The target is a PemK-like protein from Cyanobacteriota.

Target sequence: MTTILPGEFWVAELPFTSGKISKKRPVLVLWLDGQDVVVAAVTSAKPRSRMDIELEDWAASGLRVASTVRLSRLDCLETSLLLGKIGQISPSDAETVKEIWDLEIKPQF

Starting nanobody, numbered sequentially along the chain: DVQLQESGGGLVQAGGSLRLSCAASGSIDAFLDMGWWRQAPGKEREFVARIDYDGTTKLADSVKGRFTISIDSAENTLALQMNRLKPEDTAVYYCFAWNGGDYWGQGTQVTVSS

Predicted complex (target, then binder):
Amino acid sequence: MTTILPGEFWVAELPFTSGKISKKRPVLVLWLDGQDVVVAAVTSAKPRSRMDIELEDWAASGLRVASTVRLSRLDCLETSLLLGKIGQISPSDAETVKEIWDLEIKPQF
Amino acid sequence: DVQLQESGGGLVQAGGSLRLSCAASGSIDAFLDMGWWRQAPGKEREFVARIDYDGTTKLADSVKGRFTISIDSAENTLALQMNRLKPEDTAVYYCFAWNGGDYWGQGTQVTVSS
């Protein structure tokens, strides 16, 4: 599977900050830029900030546990680090993500 | 293709303990969600325990306080420690793993005699 689309959930390989061990984690694809993809982290933890969005339709989106999208935790990855498609964000969850993005995701300078 | 293999099942007296292990043919750290399910004769498969990619564990109410799920990265195994076993825990126990696709083991029989 080589096609990656915005709004999809994928398994991504992310290194630890130390660089010693990679860890696999679900991510939400936000947009593509050539060979790169910008993603938001997905966690099973409860929301901890106003930039965290608790997914309503996580099961229909292919996730196995109740999950939260963290718009405060963005990464830019090479597309080769996206290992497999999990599913796609629901329309209603996508609207919620977009609303919070428009409200909260901006430089503070 | 990843294969899961359970071990550690058997016959045990009520009140006893067993430790189940699940080995993966590849690295167990590649899975985002791993757990144990069980099926008694004539019943549907039921959830027992889960550990997810953030390390969060969940146990079925019927086994809370008696069972513990863990990952042993050194041995590349998922484990289920079962203490204070009861006859109603008698079932085939299945290892489950998920990384975008579903993976199931063949199951291991646990029989708890009174």

Nothing here comes from an assay: the structures and all effects on binding are predictions.

## Step 1: Y53W, G101R

The binder bearing Y53W and G101R is predicted to stick about as well as the starting design, our first baseline. In CDR2, Y53 rests on target P26 and T43 and hydrogen bonds to the S44 backbone. The larger tryptophan also covers R25, V42 and V65, and bonds to the V42 backbone instead. Position 101 in CDR3 makes no lasting contact either way. The wider footprint brings no net gain in this pairing, so neither swap is kept.

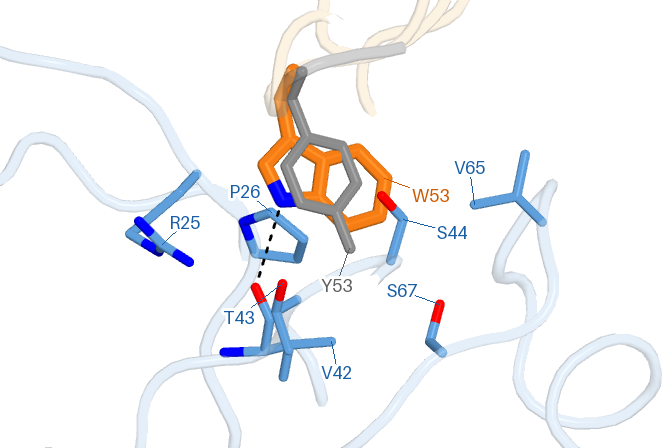
Y53W, with the old side chain gray, the new one orange, and target residues including P26, V42 and T43 blue. These views use one predicted model apiece and draw its polar contacts as dashes; the discussion ignores those that don't recur across predictions.

## Step 2: A30G, M34V, Y53W, T56I

The A30G, M34V, Y53W, T56I variant engages the target more strongly than the baseline in the prediction. W53 makes the same broad contact as before, and I56 settles against target S44, which threonine only grazes. In CDR1, G30 loosens its contact with target K24, while position 34 stays off the interface. More nonpolar surface in CDR2 may explain the gain, though no swap is isolated. All four enter the baseline.

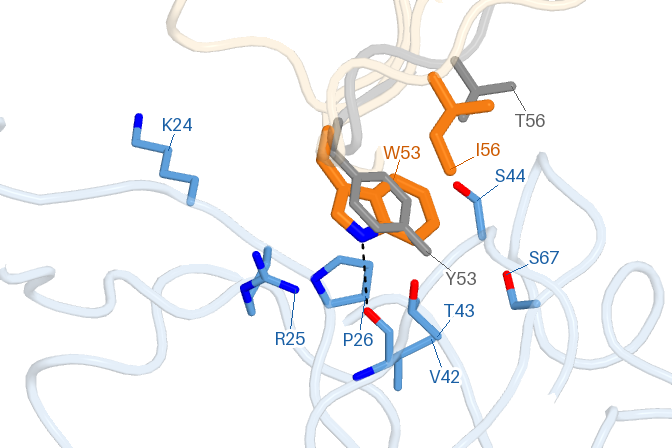
Y53W and T56I beside target R25, P26, V42, T43 and S44.

## Step 3: K58E

Carrying K58E, the modelled complex appears about as stable as the baseline. This CDR2 charge reversal has no stable partner on the target before or after. The binder's R50 loses its contact with target V65 at no evident cost. The baseline keeps K58.

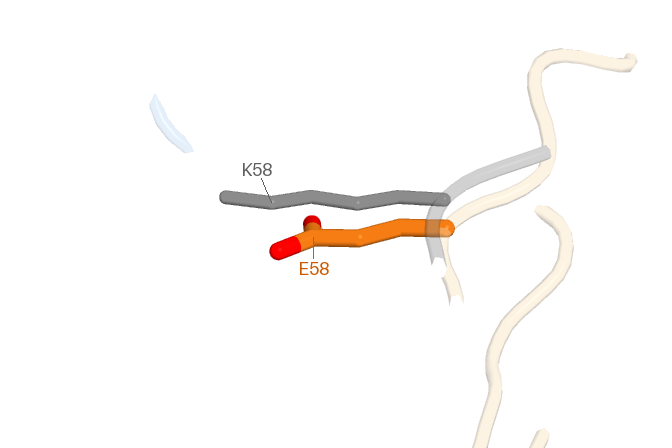
K58E, with no target residue near enough to draw.

## Step 4: G30D, L32D, D54E, D102Y

Consider G30D, L32D, D54E and D102Y, which together greatly worsen predicted binding. The variant cannot be placed reliably, so only the old contacts offer clues. L32 lies against target V11, K24, R25 and P26, where aspartate would put a charge into a nonpolar contact. D54 forms a salt bridge with target R25 and hydrogen bonds to T43 and the S44 backbone, which a longer acid may overshoot. Tyrosine cannot replace the salt bridge from D102 to target R64.

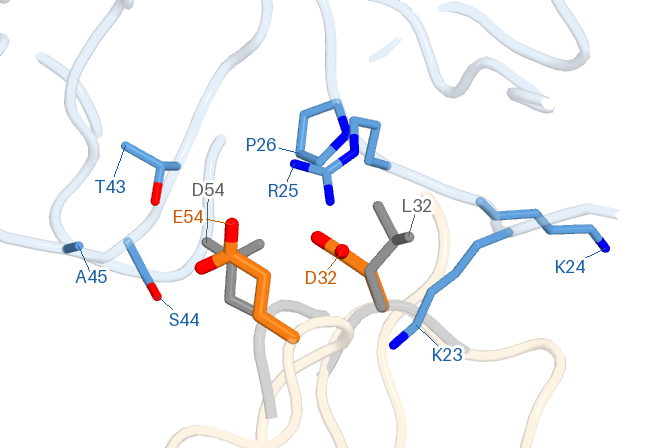
L32D and D54E laid onto the earlier design's pose, near target K24, R25, P26, T43 and S44.

## Step 5: W53Y, I56T

Against the baseline, reverting with W53Y and I56T is predicted to leave a poorer binder. Tyrosine finds polar contacts with target K23 and S67 but gives up R25 and V42, and T56 only brushes S44. The binder's F96 newly meets target R64, without making up the loss. This suggests that the CDR2 pair contributes to the gain in step 2, and both residues stay.

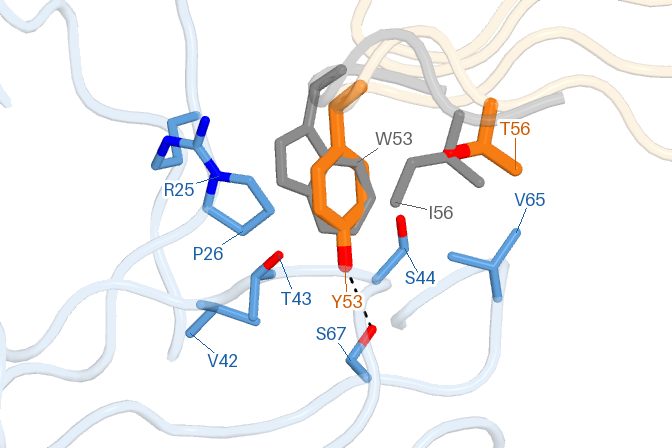
W53Y and I56T among target R25, P26, V42, S44 and S67.

## Step 6: D52E, W53I, D54A, D102E

The binder bearing D52E, W53I, D54A and D102E is predicted to stick far worse than the baseline, and its position on the target is uncertain. Three consecutive CDR2 contacts change at once. The acid that hydrogen bonds to target S44 grows longer, the broad ring at 53 goes, and alanine removes the polar group at 54. The acid facing target R64 also lengthens, so the blame cannot be divided.

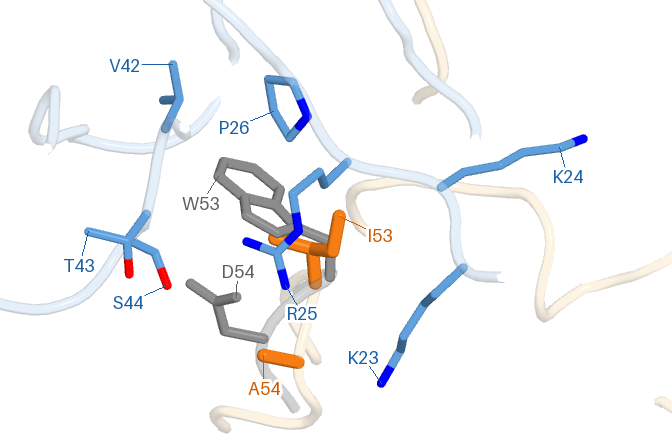
W53I and D54A laid onto the earlier design's pose, near target R25, P26, V42, T43 and S44.

## Step 7: L32F, D52G, D54I, N99H

The L32F, D52G, D54I, N99H variant is computed to engage far less strongly than the baseline, with no trustworthy binding geometry. Glycine and isoleucine cannot supply the side-chain hydrogen bonds that D52 and D54 make around target T43 and S44, a plausible cause. Phenylalanine might also crowd the leucine's site. N99 in CDR3 has only a glancing contact with target V11 to lose.

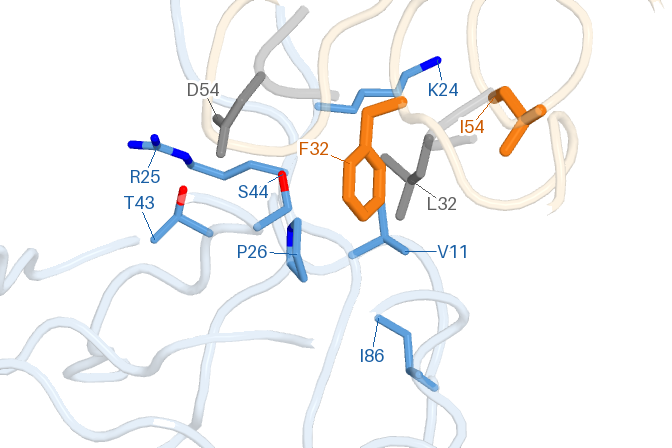
L32F and D54I with target V11, K24, R25, P26, T43 and S44.

## Step 8: D33N, D102L

Carrying D33N and D102L, the predicted complex appears less stable than the baseline. In CDR1, D33 touches target V65, whereas N33 only skims R64 and V65. L102 still lies against target R64 but cannot pair with its charge. Losing that salt bridge is the simplest explanation, although the swaps are not separated.

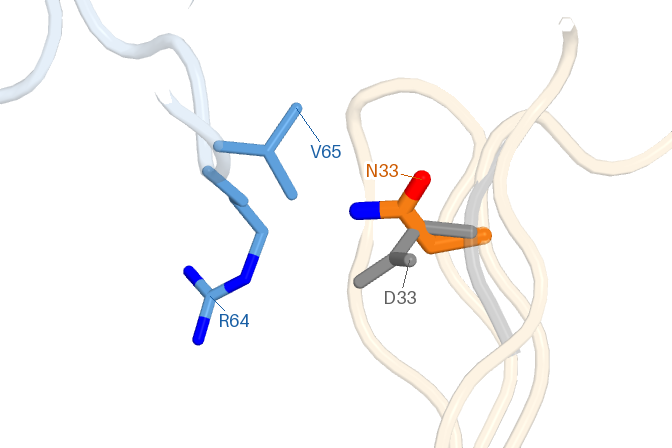
D33N beside target R64 and V65.

## Step 9: R50V, W53F, D54E, N99P

Consider R50V, W53F, D54E and N99P, a set that sharply worsens predicted binding and leaves the docking unresolved. Valine may be too short to reach target V65 as R50 does, phenylalanine lacks the tryptophan's hydrogen bond donor, and proline constrains the CDR3 backbone. D54E appears in a second large loss, again alongside other suspects.

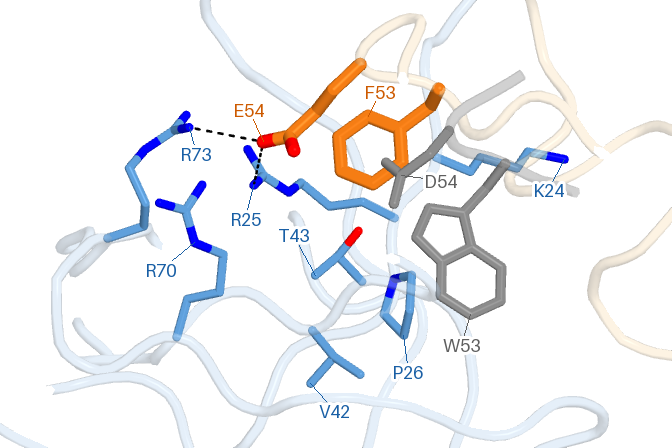
W53F and D54E with target residues including R25, P26, V42 and T43.

## Step 10: D33V, G101D

Against the baseline, D33V with G101D is predicted to give a better binder. The contacts don't explain it: V33 touches target V65 more lightly than aspartate does, and D101 has no lasting partner. Possibly it helps to remove a charge beside nonpolar V65 while adding one to CDR3, which binds around positive R64. Both swaps are carried forward.

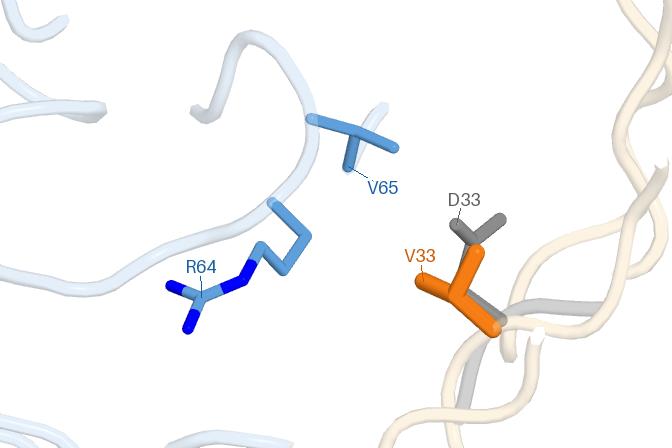
D33V next to target R64 and V65.

## Step 11: G30A, V33D, W53Y, K58E

The binder bearing G30A, V33D, W53Y and K58E sticks far worse than the baseline in the prediction. Position 30 still just grazes target K24, and 58 remains out of contact. The restored D33 leans on target R64, and D52 picks up V65. Y53 hydrogen bonds to target S67 but loses R25 and V42, so the most visible loss is at 53.

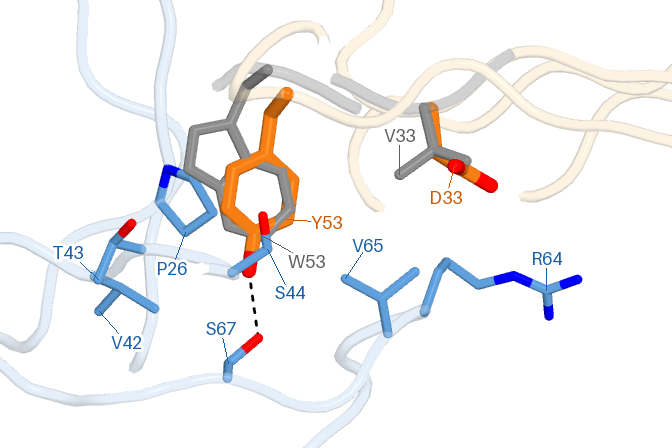
W53Y and V33D with target P26, V42, R64, V65 and S67.

## Step 12: V33D, W53Y

The variant with just V33D and W53Y is also predicted to engage far less strongly than the baseline, so the other two swaps of step 11 aren't needed for a large drop. D33 lightly touches target R64 and V65. Y53 hydrogen bonds to target S67 and the T43 and S44 backbone, but loses R25 and the bond to V42, while I56 slips off target A45. Extra hydrogen bonds are no guarantee of a better design.

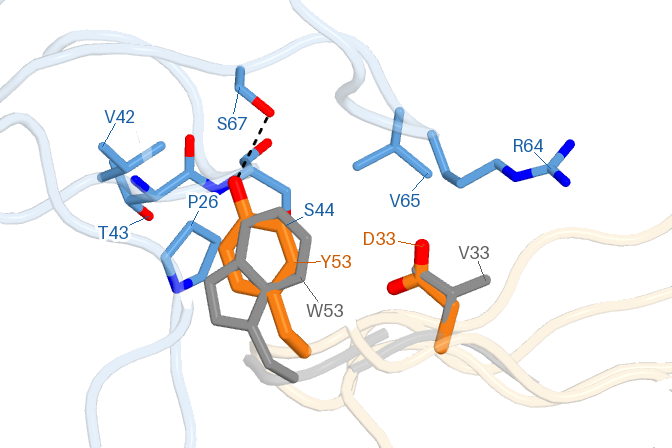
W53Y and V33D beside target V42, T43, S44, R64, V65 and S67.

## Step 13: D29N, D54T

Carrying D29N and D54T, the modelled complex appears far less stable than the baseline and has no dependable arrangement. D29 in CDR1 makes no sustained contact, whereas D54 engages target R25, T43 and S44. That points toward 54, where threonine keeps a hydroxyl but lacks the charge and shape of a carboxylate. An indirect effect from 29 remains possible.

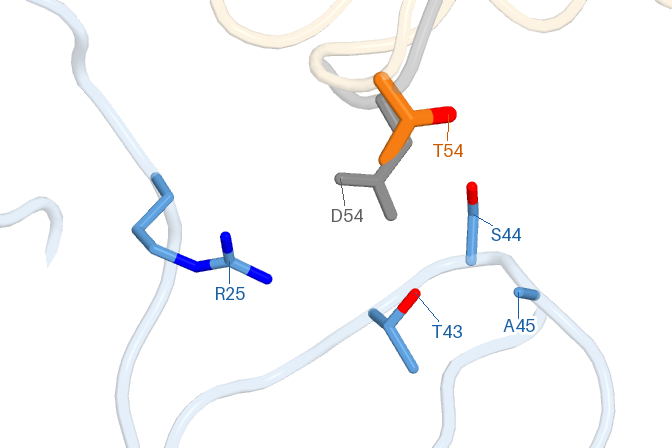
D54T laid onto the earlier design's pose, near target R25, T43, S44 and A45.

## Step 14: R50K, W53F

Consider R50K and W53F, which leave predicted binding about where it is. F53 holds target P26, T43 and V65 but loses R25, V42 and S44. K50 keeps target V65 and adds a hydrogen bond to the R64 backbone, and D52 also reaches V65. Those gains may offset the smaller ring. Tryptophan is replaceable in this combination, but the baseline stays.

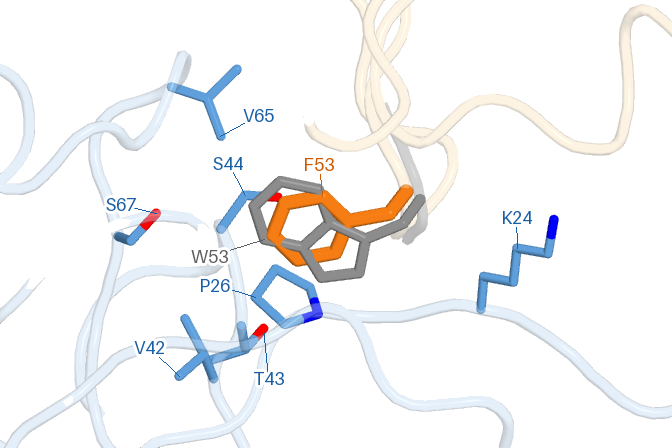
W53F with target P26, V42, T43, S44 and V65.

## Step 15: L32N

Against the baseline, L32N alone is predicted to leave a poorer binder. Leucine fits against target V11, K24, R25 and P26, while the similarly sized asparagine makes only a hydrogen bond to the K24 backbone. Lysine and arginine have long hydrocarbon stems, so this patch is probably greasier than its charges suggest, and a polar bond doesn't repay the lost packing.

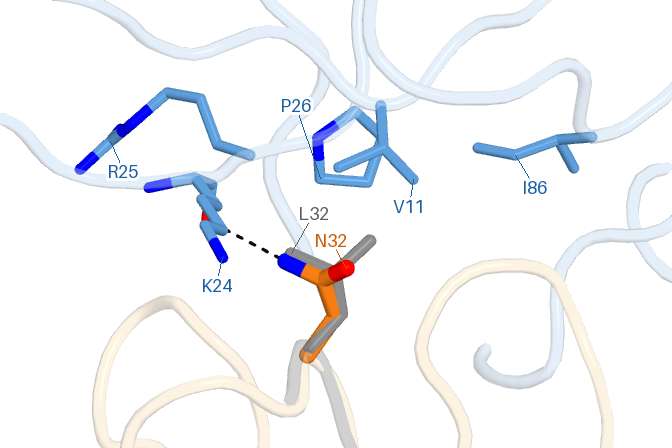
L32N among target V11, K24, R25 and P26.

## Step 16: I56N

The binder bearing only I56N is predicted to stick far worse than the baseline, with no convincing placement on the target. I56 sits against target S44 and A45. The likely lesson is that this loop wants nonpolar cover, perhaps also to shelter the neighbouring hydrogen bonds from water. That fits the weaker contact made by threonine here.

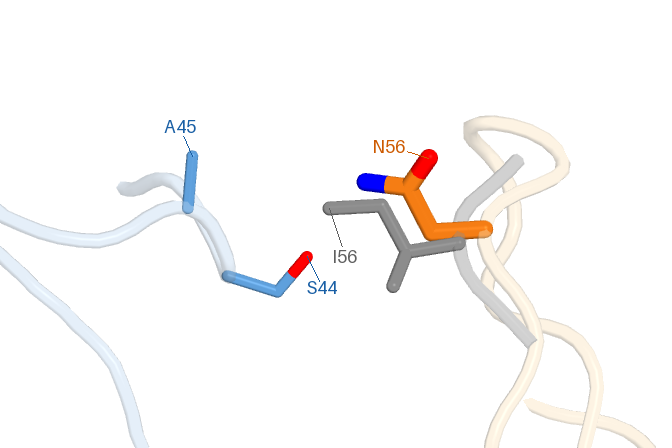
I56N laid onto the earlier design's pose, beside target S44 and A45.

## Step 17: K58E

The K58E variant is computed to engage more strongly than the baseline and replaces it. Neither side chain holds a target contact, so the contacts give no reason. A more negative binder could suit this lysine- and arginine-bearing surface at long range. However, the same swap is neutral in step 3, before V33 and D101 arrive, so the benefit may depend on context.

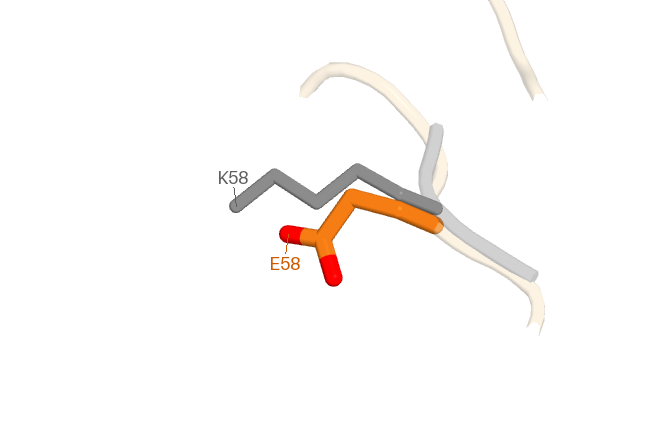
K58E, with the target's residues too distant to be drawn.

## Step 18: W53Y, E58K, W98Y, D102K

Carrying W53Y, E58K, W98Y and D102K, the predicted complex appears far less stable than the baseline, and its geometry is unclear. W98 in CDR3 spans target L63, R64 and I86, which a smaller ring may cover less well. D102K puts a positive charge where an acid pairs with target R64, inviting repulsion. The two reversions may add to the damage.

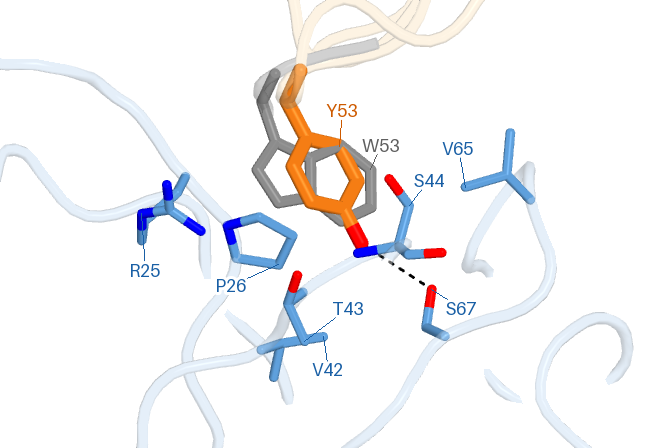
W53Y with target R25, P26, V42, T43, S44 and V65.

## Step 19: G30Y, D54N, I56L, D102E

Consider G30Y, D54N, I56L and D102E, which greatly worsen predicted binding. The contacts change surprisingly little. Y30 still only skims target K24, E102 keeps the R64 salt bridge, and L56 rests on target S44 instead of A45. N54 hydrogen bonds to target T43 and S44 but loses the charge and the bond to the S44 backbone. Position 54 is again a suspect, though the contacts don't account for so large a drop.

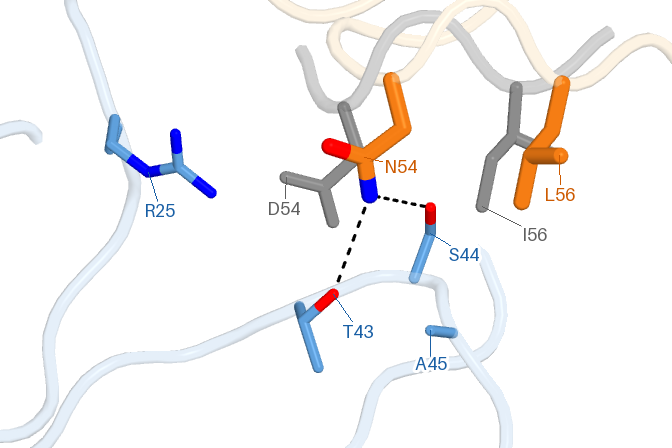
D54N and I56L near target R25, T43, S44 and A45.

## The best design and what the target wants

The best design is the one from step 17, carrying A30G, D33V, M34V, Y53W, T56I, K58E and G101D. It is predicted to bind far better than the start, with a confidently modelled interface.

Final sequence: DVQLQESGGGLVQAGGSLRLSCAASGSIDGFLVVGWWRQAPGKEREFVARIDWDGITELADSVKGRFTISIDSAENTLALQMNRLKPEDTAVYYCFAWNGDDYWGQGTQVTVSS

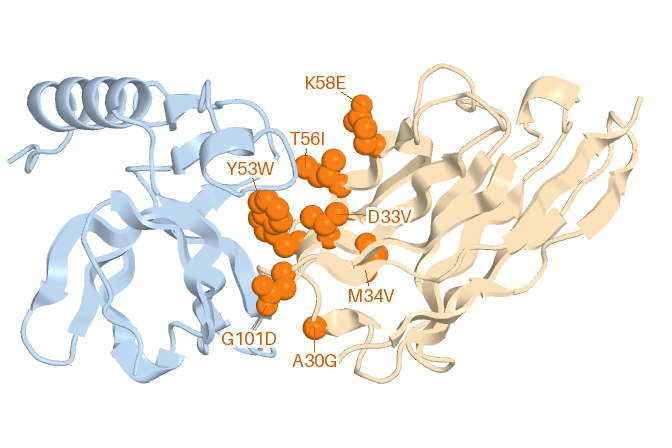
The whole final complex, with the target pale blue, the binder pale orange, and side chains that differ from the start as orange spheres.

The predictions favor a CDR2 that combines short acids with nonpolar bulk. D52 and D54 hydrogen bond around target T43 and S44. Every variant that replaces D54 fares far worse, although each carries other swaps. Its salt bridge to target R25 is absent from the final model, so hydrogen bond geometry may matter as much as charge. Position 53 favors a large aromatic over target P26, V42 and V65, with tryptophan covering the most and phenylalanine tolerated alongside K50. Position 56 favors isoleucine against the target's S44–A45 loop.

Outside that loop, the predictions favor leucine at 32 against target V11 and K24–P26, and a long basic side chain at 50 reaching target V65. The best design also retains W98 across target L63, R64 and I86, and an acid at 102 paired with R64, though neither is tested alone. V33 with D101, and then E58, help for reasons the contacts don't reveal.

The clearest things to avoid are polar replacements at 32 and 56, where asparagine alone weakens predicted binding. The predictions also argue against altering D54, returning to D33 and Y53 together, or removing the negative charge opposite target R64.